# Mutating a minibinder against a DUF3108 protein

The target was a DUF3108 domain-containing protein from *Polaribacter atrinae*.

Target sequence: MKKILFVFTLFFASSLIAQKGYWLCKNYKIIDSTKAWTPGSVGLVLDFKNSKILHIARDTSVNVLIDKKNKTINLKSDTLPISYKIVNNIIEMKGHNTIDLFYPFEFKKDLNFSEEEVSKLLITKRIKPIEDSLRITFRGYKIKGHRNPKARIFQTIYTDRDLFFNFWFLEKINNNLFLCFYTEHEPHKINYHRVLEVNKKYIELEPVIEYPRRPKLRRLEFKEY

Starting binder: SVEELFDKELEKYSEFFKKVSKEKIKDLKSMVVFNAKRAKNYGVDEEEFVKDSFELIKYHLSD

Here is the predicted structure of the unmutated complex.
């Protein structure tokens, strides 16, 4: 009895400590599918240690007021607080017709992949079909007249019918290298994949921001030939 | 024209495309031509894009 109670006490104390570190909004749920929604929090990071909100890809941050006891966040003392709750190690926060889902997040300290090396592999290697149906190609073409000067052409084929036209780029953030892509018609919705491993046979990716109805990239296996 | 670039490149792959229906080739041409024109709007060379597209199509159809 006493040992079981002690274990439960440690478990509950551990869950109270969970309001530390970084939490990334990876995705969201729609509250009412018959109404418009805005996924405006995707890519935002809650920094509980320094009481800040930042975007994963930006160097700037905004100071906030966090009340961990009442589970509220304010941008300024004279604004209405935004309530959040913690459910199964996920922070849920209400957005515009959405429940925004924030997950524990860390930049990995031991990663230091070369943007140039990874870019070269992606451009020069042929990638095996993903799940036997999705074929992707990363092109090295220079692009003009586009808002992101680092962006290059990314093509996908789901079957034998279409060559889709999208954009990709690599970005290093706190020594972690990310493979990013977006569609021409939704340039503000960028999928981020952290590079975990690079070798002659494959690139291993971790999806970090995953907008729905887009390829989920995990392992990009190269054709040997 | 991009259409002419496609037709010229198609001749180089004529043996490979003998088994591909006329309707399928027409669909592929429409998609490659459309995407080459879009790529040109971003400063990409149309001929290079068409040539690269044939390597991708050959890979795709070589199941």
């Amino acid at each position: 009895m006493k040992k079981i109670l002690f274990v439960f006490t440690l478990f509950f104390a551990s869950s109270l400590i969970a309001q530390k570190g970084y939490w990334l909004c990876k995705n969201y749920k729609i509250i009412d599918s018959t109404k418009a929604w805005t996924p405006g929090s995707v890519g935002l990071v809650l920094d509980f240690k320094n009481s800040k909100i930042l975007h994963i890809a930006r160097d700037t941050s905004v100071n906030v007021l966090i009340d961990k006891k009442n589970k509220t966040i304010n941008l300024k003392s004279d604004t209405l607080p935004i309530s959040y709750k913690i459910v199964n190690n996920i922070i849920e926060m209400k957005g515009h017709n959405t429940i925004d889902l924030f997950y524990p997040f860390e930049f990995k300290k031991d990663l230091n992949f070369s943007e140039e090396e990874v870019s070269k592999l992606l451009i020069t290697k042929r990638i095996k079909p993903i799940e036997d149906s999705l074929r992707i190609t990363f092109r090295g073409y220079k692009i003009k007249g586009h808002r992101n000067p680092k962006a290059r052409i990314f093509q996908t084929i789901y079957t034998d019918r279409d060559l889709f036209f999208n954009f990709w780029f690599l970005e290093k953030i706190n020594n972690n290298l990310f493979l990013c892509f977006y569609t021409e018609h939704e340039p503000h919705k960028i999928n981020y994949h952290r590079v975990l491993e690079v070798n002659k046979k494959y690139i291993e990716l971790e999806p970090v921001i995953e907008y729905p109805r887009r390829p989920k990239l995990r392992r990009l296996e190269f054709k040997e030939y | 024209s991009v259409e002419e670039l496609f037709d010229k490149e198609l001749e180089k792959y004529s043996e490979f495309f003998k088994k591909v229906s006329k309707e399928k080739i027409k669909d592929l041409k429409s998609m490659v031509v459309f995407n080459a024109k879009r790529a040109k709007n971003y400063g990409v060379d149309e001929e290079e894009f068409v040539k690269d597209s044939f390597e991708l199509i050959k890979y795709h159809l070589s199941d």

All structures and binding effects described here were inferred by computation rather than observed in experiments.

## Trial 1: R38Y + F49Q + L56M

Judged against the starting design, the first incumbent, R38Y + F49Q + L56M conferred diminished predicted binding. Binder R38, in helix 2, had formed a salt bridge with target E184. In helix 3, F49 had rested on target Y141, and L56 on target T137 and I157. Tyrosine removed the charge and glutamine the aromatic ring, but the variant could not be placed reliably, so the cause remained uncertain.

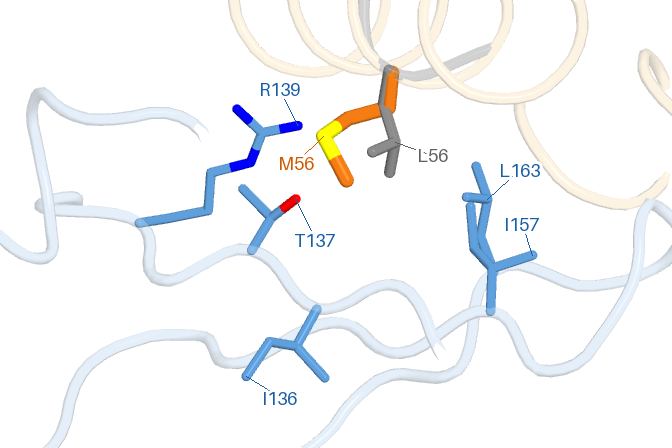
L56M is overlaid on the earlier pose near target T137 and I157, with the old side chain gray, the new one orange and target residues blue. Throughout, dashed lines are the polar contacts of just the one model drawn; the text goes by what most predictions agree on, which may be fewer bonds.

## Trial 2: Y59D + H60Y

Carrying Y59D + H60Y, the binder was probably stronger than the incumbent, which it replaced. Near the end of helix 3, D59 traded tyrosine's hydrogen bond to the target I127 backbone for salt bridges with target R126 and K223. Y60 lost histidine's hydrogen bond to target R135, but still lay against R135 and I157 and also reached T159. An acid between basic residues and a broader ring were both plausible contributors.

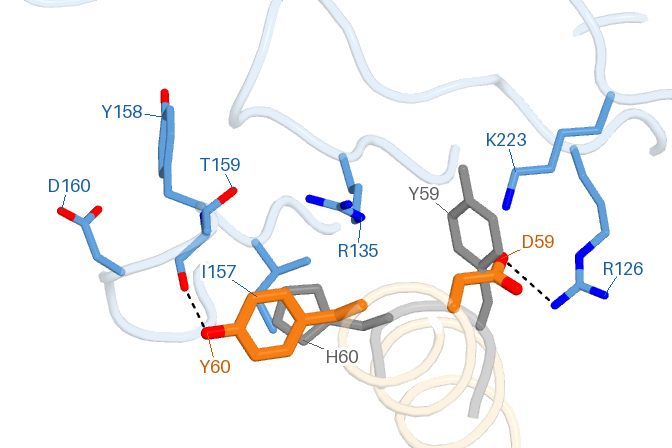
H60Y and Y59D are shown with target R126, R135, I157, T159 and K223.

## Trial 3: Y42H + E55R

Y42H + E55R made predicted binding weaker. In helix 2, H42 kept the backbone hydrogen bond to target K144 but lost tyrosine's contact with target H146 and its hydrogen bond to E184. In helix 3, E55 had paired with target R139, whereas R55 only grazed target T137. The shorter ring, the reversed charge or both may have been responsible.

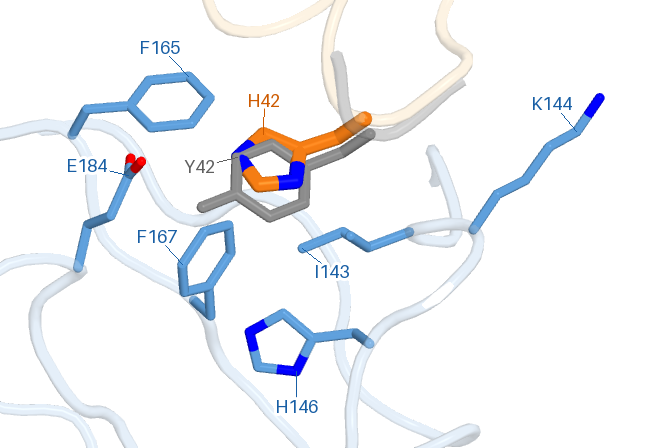
Y42H is shown with target I143, K144, H146, F167 and E184.

## Trial 4: R38Y + D52E

The R38Y + D52E variant's affinity was estimated to be far lower than the incumbent's. Binder D52, in helix 3, had lain against target R139 and hydrogen-bonded to Y141. Glutamate preserved its charge but added length, while Y38 could not reproduce the salt bridge to target E184. No dependable pose emerged to show which mattered.

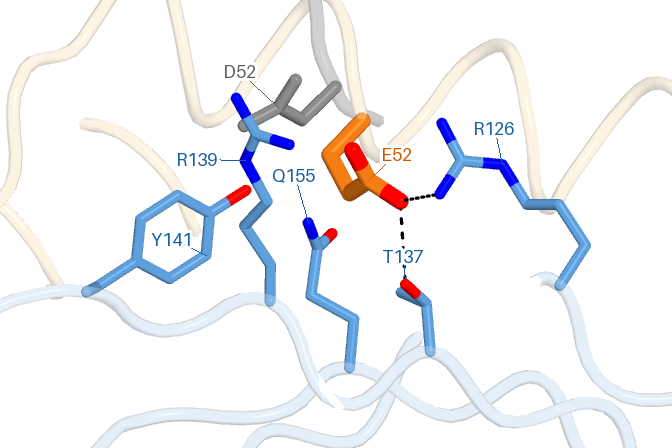
D52E is shown with target R139, Y141 and Q155.

## Trial 5: L28F

Grafting L28F onto the incumbent improved its predicted grip, and the mutation was kept. In helix 2, leucine had made no consistent target contact, and phenylalanine just brushed target D160. The larger ring may have filled space at the interface edge, although so light a contact did not clearly explain the gain.

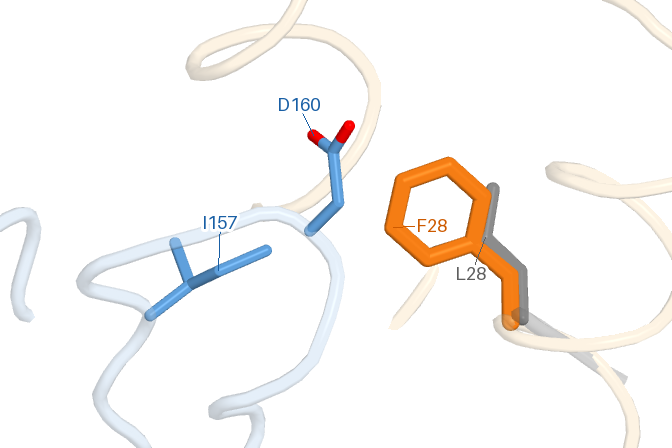
L28F is shown with target I157 and D160.

## Trial 6: K24E + I57E

The K24E + I57E variant was predicted to bind about as well as the incumbent, which stayed. In helix 2, E24 gave up lysine's salt bridge with target D160. In helix 3, E57 formed one with target R135, where isoleucine had only skimmed target I157 and L163. The changes may have offset each other, but the binder also shifted, losing the hydrogen bond from its N35 to the target L163 backbone.

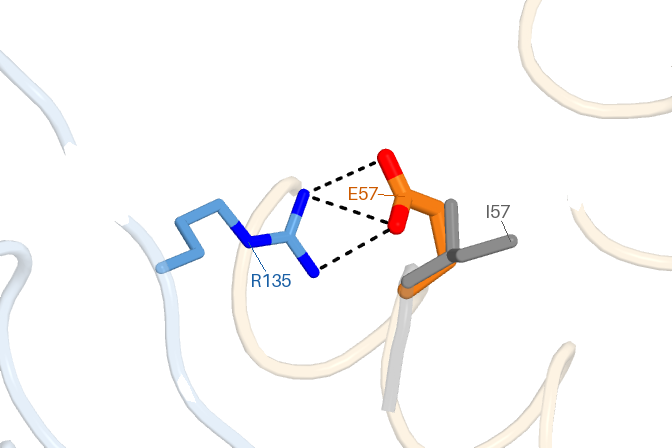
I57E is shown beside target R135, with the old binder overlaid on the new pose.

## Trial 7: R38F + S53T

Judged against the incumbent, R38F + S53T conferred diminished predicted binding. F38 lay against target N166, F167 and E184 but could not form arginine's salt bridge. In helix 3, T53 hydrogen-bonded to target R139, whereas serine had bonded to Q155. The binder moved and its K24 parted from target D160, so the loss could not be assigned to one site.

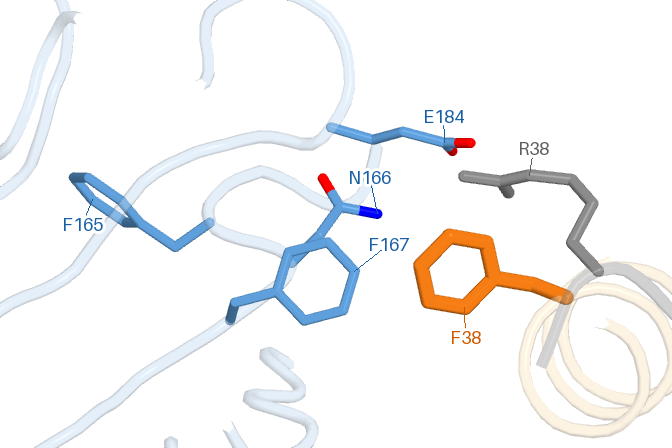
R38F is shown with target F165, N166, F167 and E184.

## Trial 8: M31Q

Carrying M31Q, the binder was probably weaker than the incumbent. In helix 2, methionine had covered target R161 and L163, while glutamine touched only L163. The salt bridge from binder K24 to target D160 also disappeared. A flexible, nonpolar side chain apparently suited this surface better than an amide.

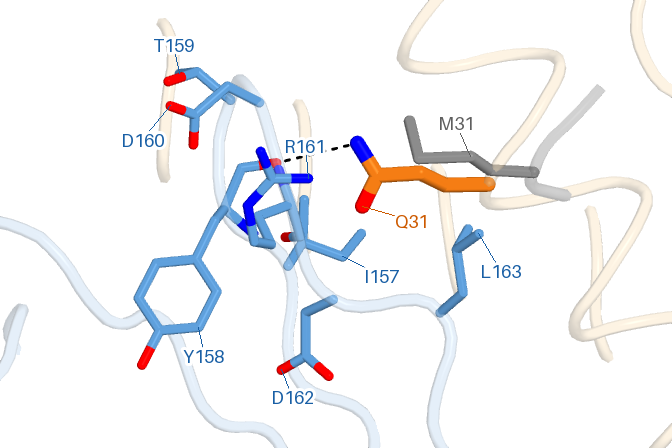
M31Q is shown with target D160, R161 and L163.

## Trial 9: S53T

S53T alone made predicted binding weaker. Threonine retained the hydrogen bond to target Q155 and added packing against L163, but binder K24 and Y60 both lost contacts with target D160. In this background, the extra methyl group may have disturbed the fit elsewhere.

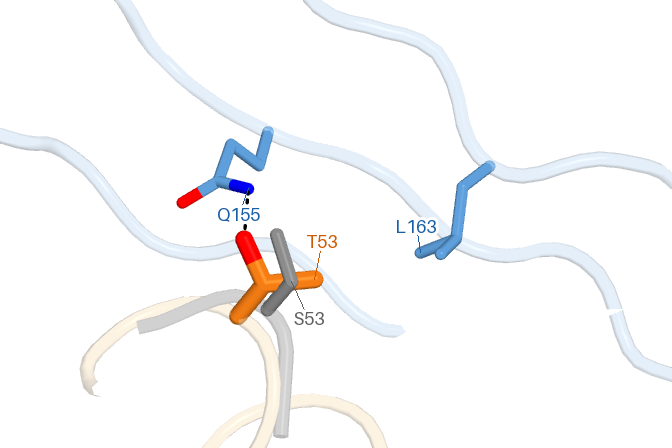
S53T is shown with target Q155 and L163.

## Trial 10: K24N

The K24N variant's affinity was estimated to be far lower than the incumbent's. The short, neutral asparagine hydrogen-bonded to target R161 instead of pairing with D160, and binder Y60 lost its hydrogen bond to the D160 backbone. Weaker anchoring of this target loop was a likely cause. Trial 6 had lost the same salt bridge without a net penalty, perhaps because E57 supplied another.

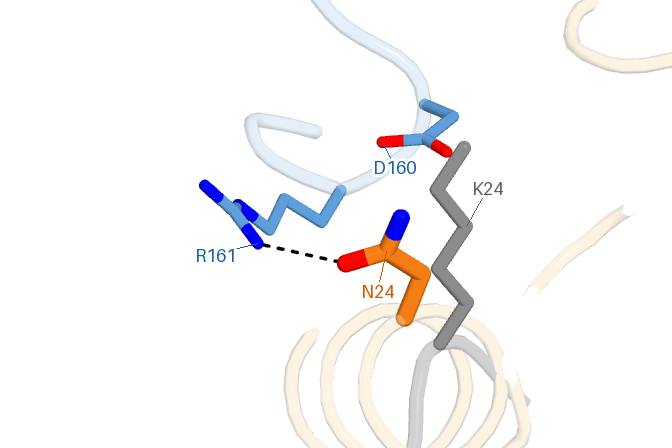
K24N is shown with target D160 and R161.

## Trial 11: V44L + F49Y + D52E

Grafting V44L + F49Y + D52E onto the incumbent greatly loosened its predicted grip. Binder V44, in the loop before helix 3, and D52 had both touched target Y141, while F49 had sat against target Q155 and F165. Each replacement was conservative but larger, so crowding was possible, though the model gave no trustworthy pose to confirm it.

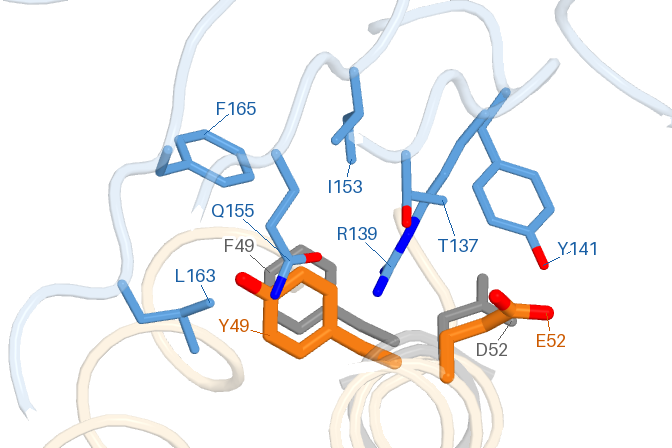
F49Y and D52E are shown with target R139, Y141, Q155 and F165.

## Trial 12: D52W + S53H + I57M

The D52W + S53H + I57M variant was predicted to bind far worse. Bulky rings replaced two small helix 3 residues that had hydrogen-bonded to target Y141 and Q155, and methionine replaced the lightly engaged I57. The rings may not have fitted against the target's strands, but the variant's placement was too uncertain to tell.

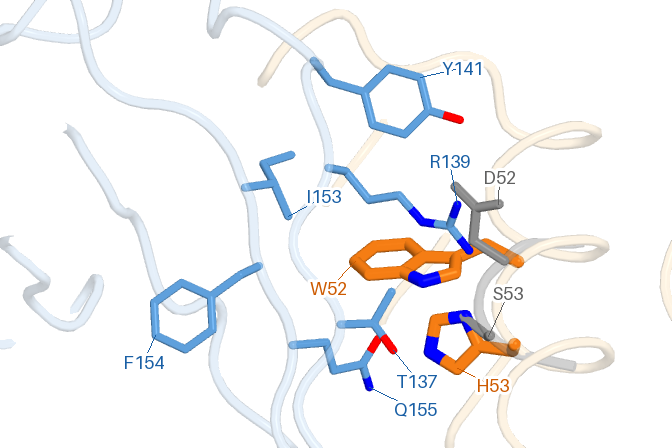
D52W and S53H are shown with target R139, Y141 and Q155.

## Trial 13: S53T + F54V + L56F

Judged against the incumbent, S53T + F54V + L56F conferred greatly improved predicted binding, and all three mutations were carried forward. Binder L56 had touched target Q155, T156 and I157. F56 kept these contacts and spread onto target R135, I136, T137 and L163. T53 behaved as in trial 9, bonding to target Q155 and touching L163, while neither residue at binder position 54 steadily contacted the target.

Since S53T alone had been unfavorable, the broad aromatic contact was the likeliest explanation. However, F56 was never isolated, and the mutations may have cooperated.

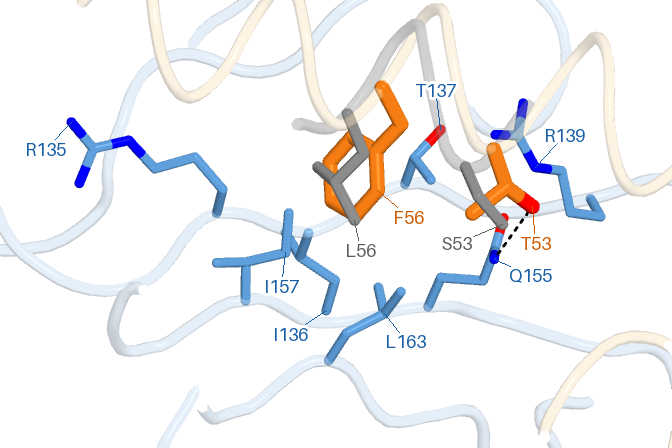
L56F and S53T are shown with target R135, I136, T137, Q155, I157 and L163.

## Trial 14: K24R + V32R + F49I

Carrying K24R + V32R + F49I, the binder was probably much weaker than the incumbent. Despite its positive charge, R24 did not maintain lysine's contact with target D160. The smaller I49 still touched target Y141 but no longer Q155 or F165. In helix 2, R32 hydrogen-bonded to the target T156 backbone, where valine had grazed L163, but this apparently did not compensate.

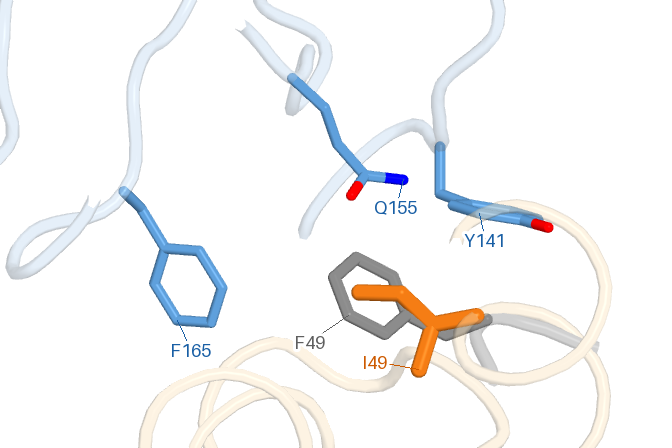
F49I is shown with target Y141, Q155 and F165.

## Trial 15: F28I + R38I + Y42T

F28I + R38I + Y42T made predicted binding much weaker. I28 only brushed target D160, against which phenylalanine had by now settled. I38 lost the salt bridge to target E184 and the hydrogen bond to the F165 backbone. T42 kept its backbone bond to target K144 but no longer reached H146, F165 or E184. Smaller side chains thus seemed to strip away both packing and polar contacts.

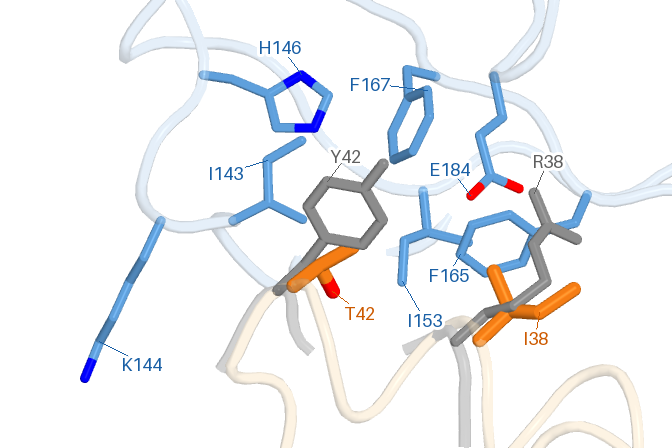
Y42T and R38I are shown with target I143, K144, H146, F165, F167 and E184.

## The resulting design

The best design came from trial 13 and carried L28F + S53T + F54V + L56F + Y59D + H60Y. It was predicted to bind far better than the starting design, with a confidently modelled interface.

Final binder: SVEELFDKELEKYSEFFKKVSKEKIKDFKSMVVFNAKRAKNYGVDEEEFVKDTVEFIKDYLSD

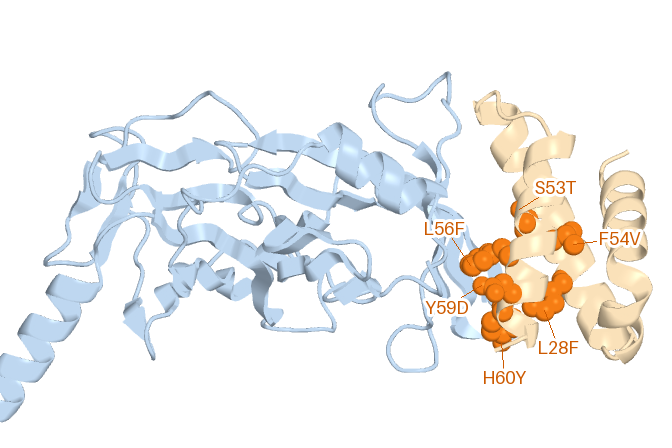
The final complex is shown with the target pale blue, the binder pale orange and side chains that differ from the start as orange spheres.

## What this target wants from a binder

On binder helix 3, the predictions favored aromatic side chains lying across the target's strands: F49 on target Y141 and F165, F56 on the patch around target T137 and I157, and Y60 by target R135 and T159. They also favored small polar residues at binder positions 52 and 53, bonding to target Y141 and Q155, and an acid at 59 facing target R126 and K223.

On helix 2, they favored K24 and F28 beside target D160, nonpolar M31 over target R161 and L163, and R38 and Y42 engaging target F165 and E184. Single mutations supported the choices at 24, 28 and 31; most other preferences rested on combinations.

The predictions argued against removing the charge at binder position 38, shrinking the rings at 42 and 49, or enlarging D52. They also cautioned against assuming that a conservative mutation is harmless, since even S53T was unfavorable on its own.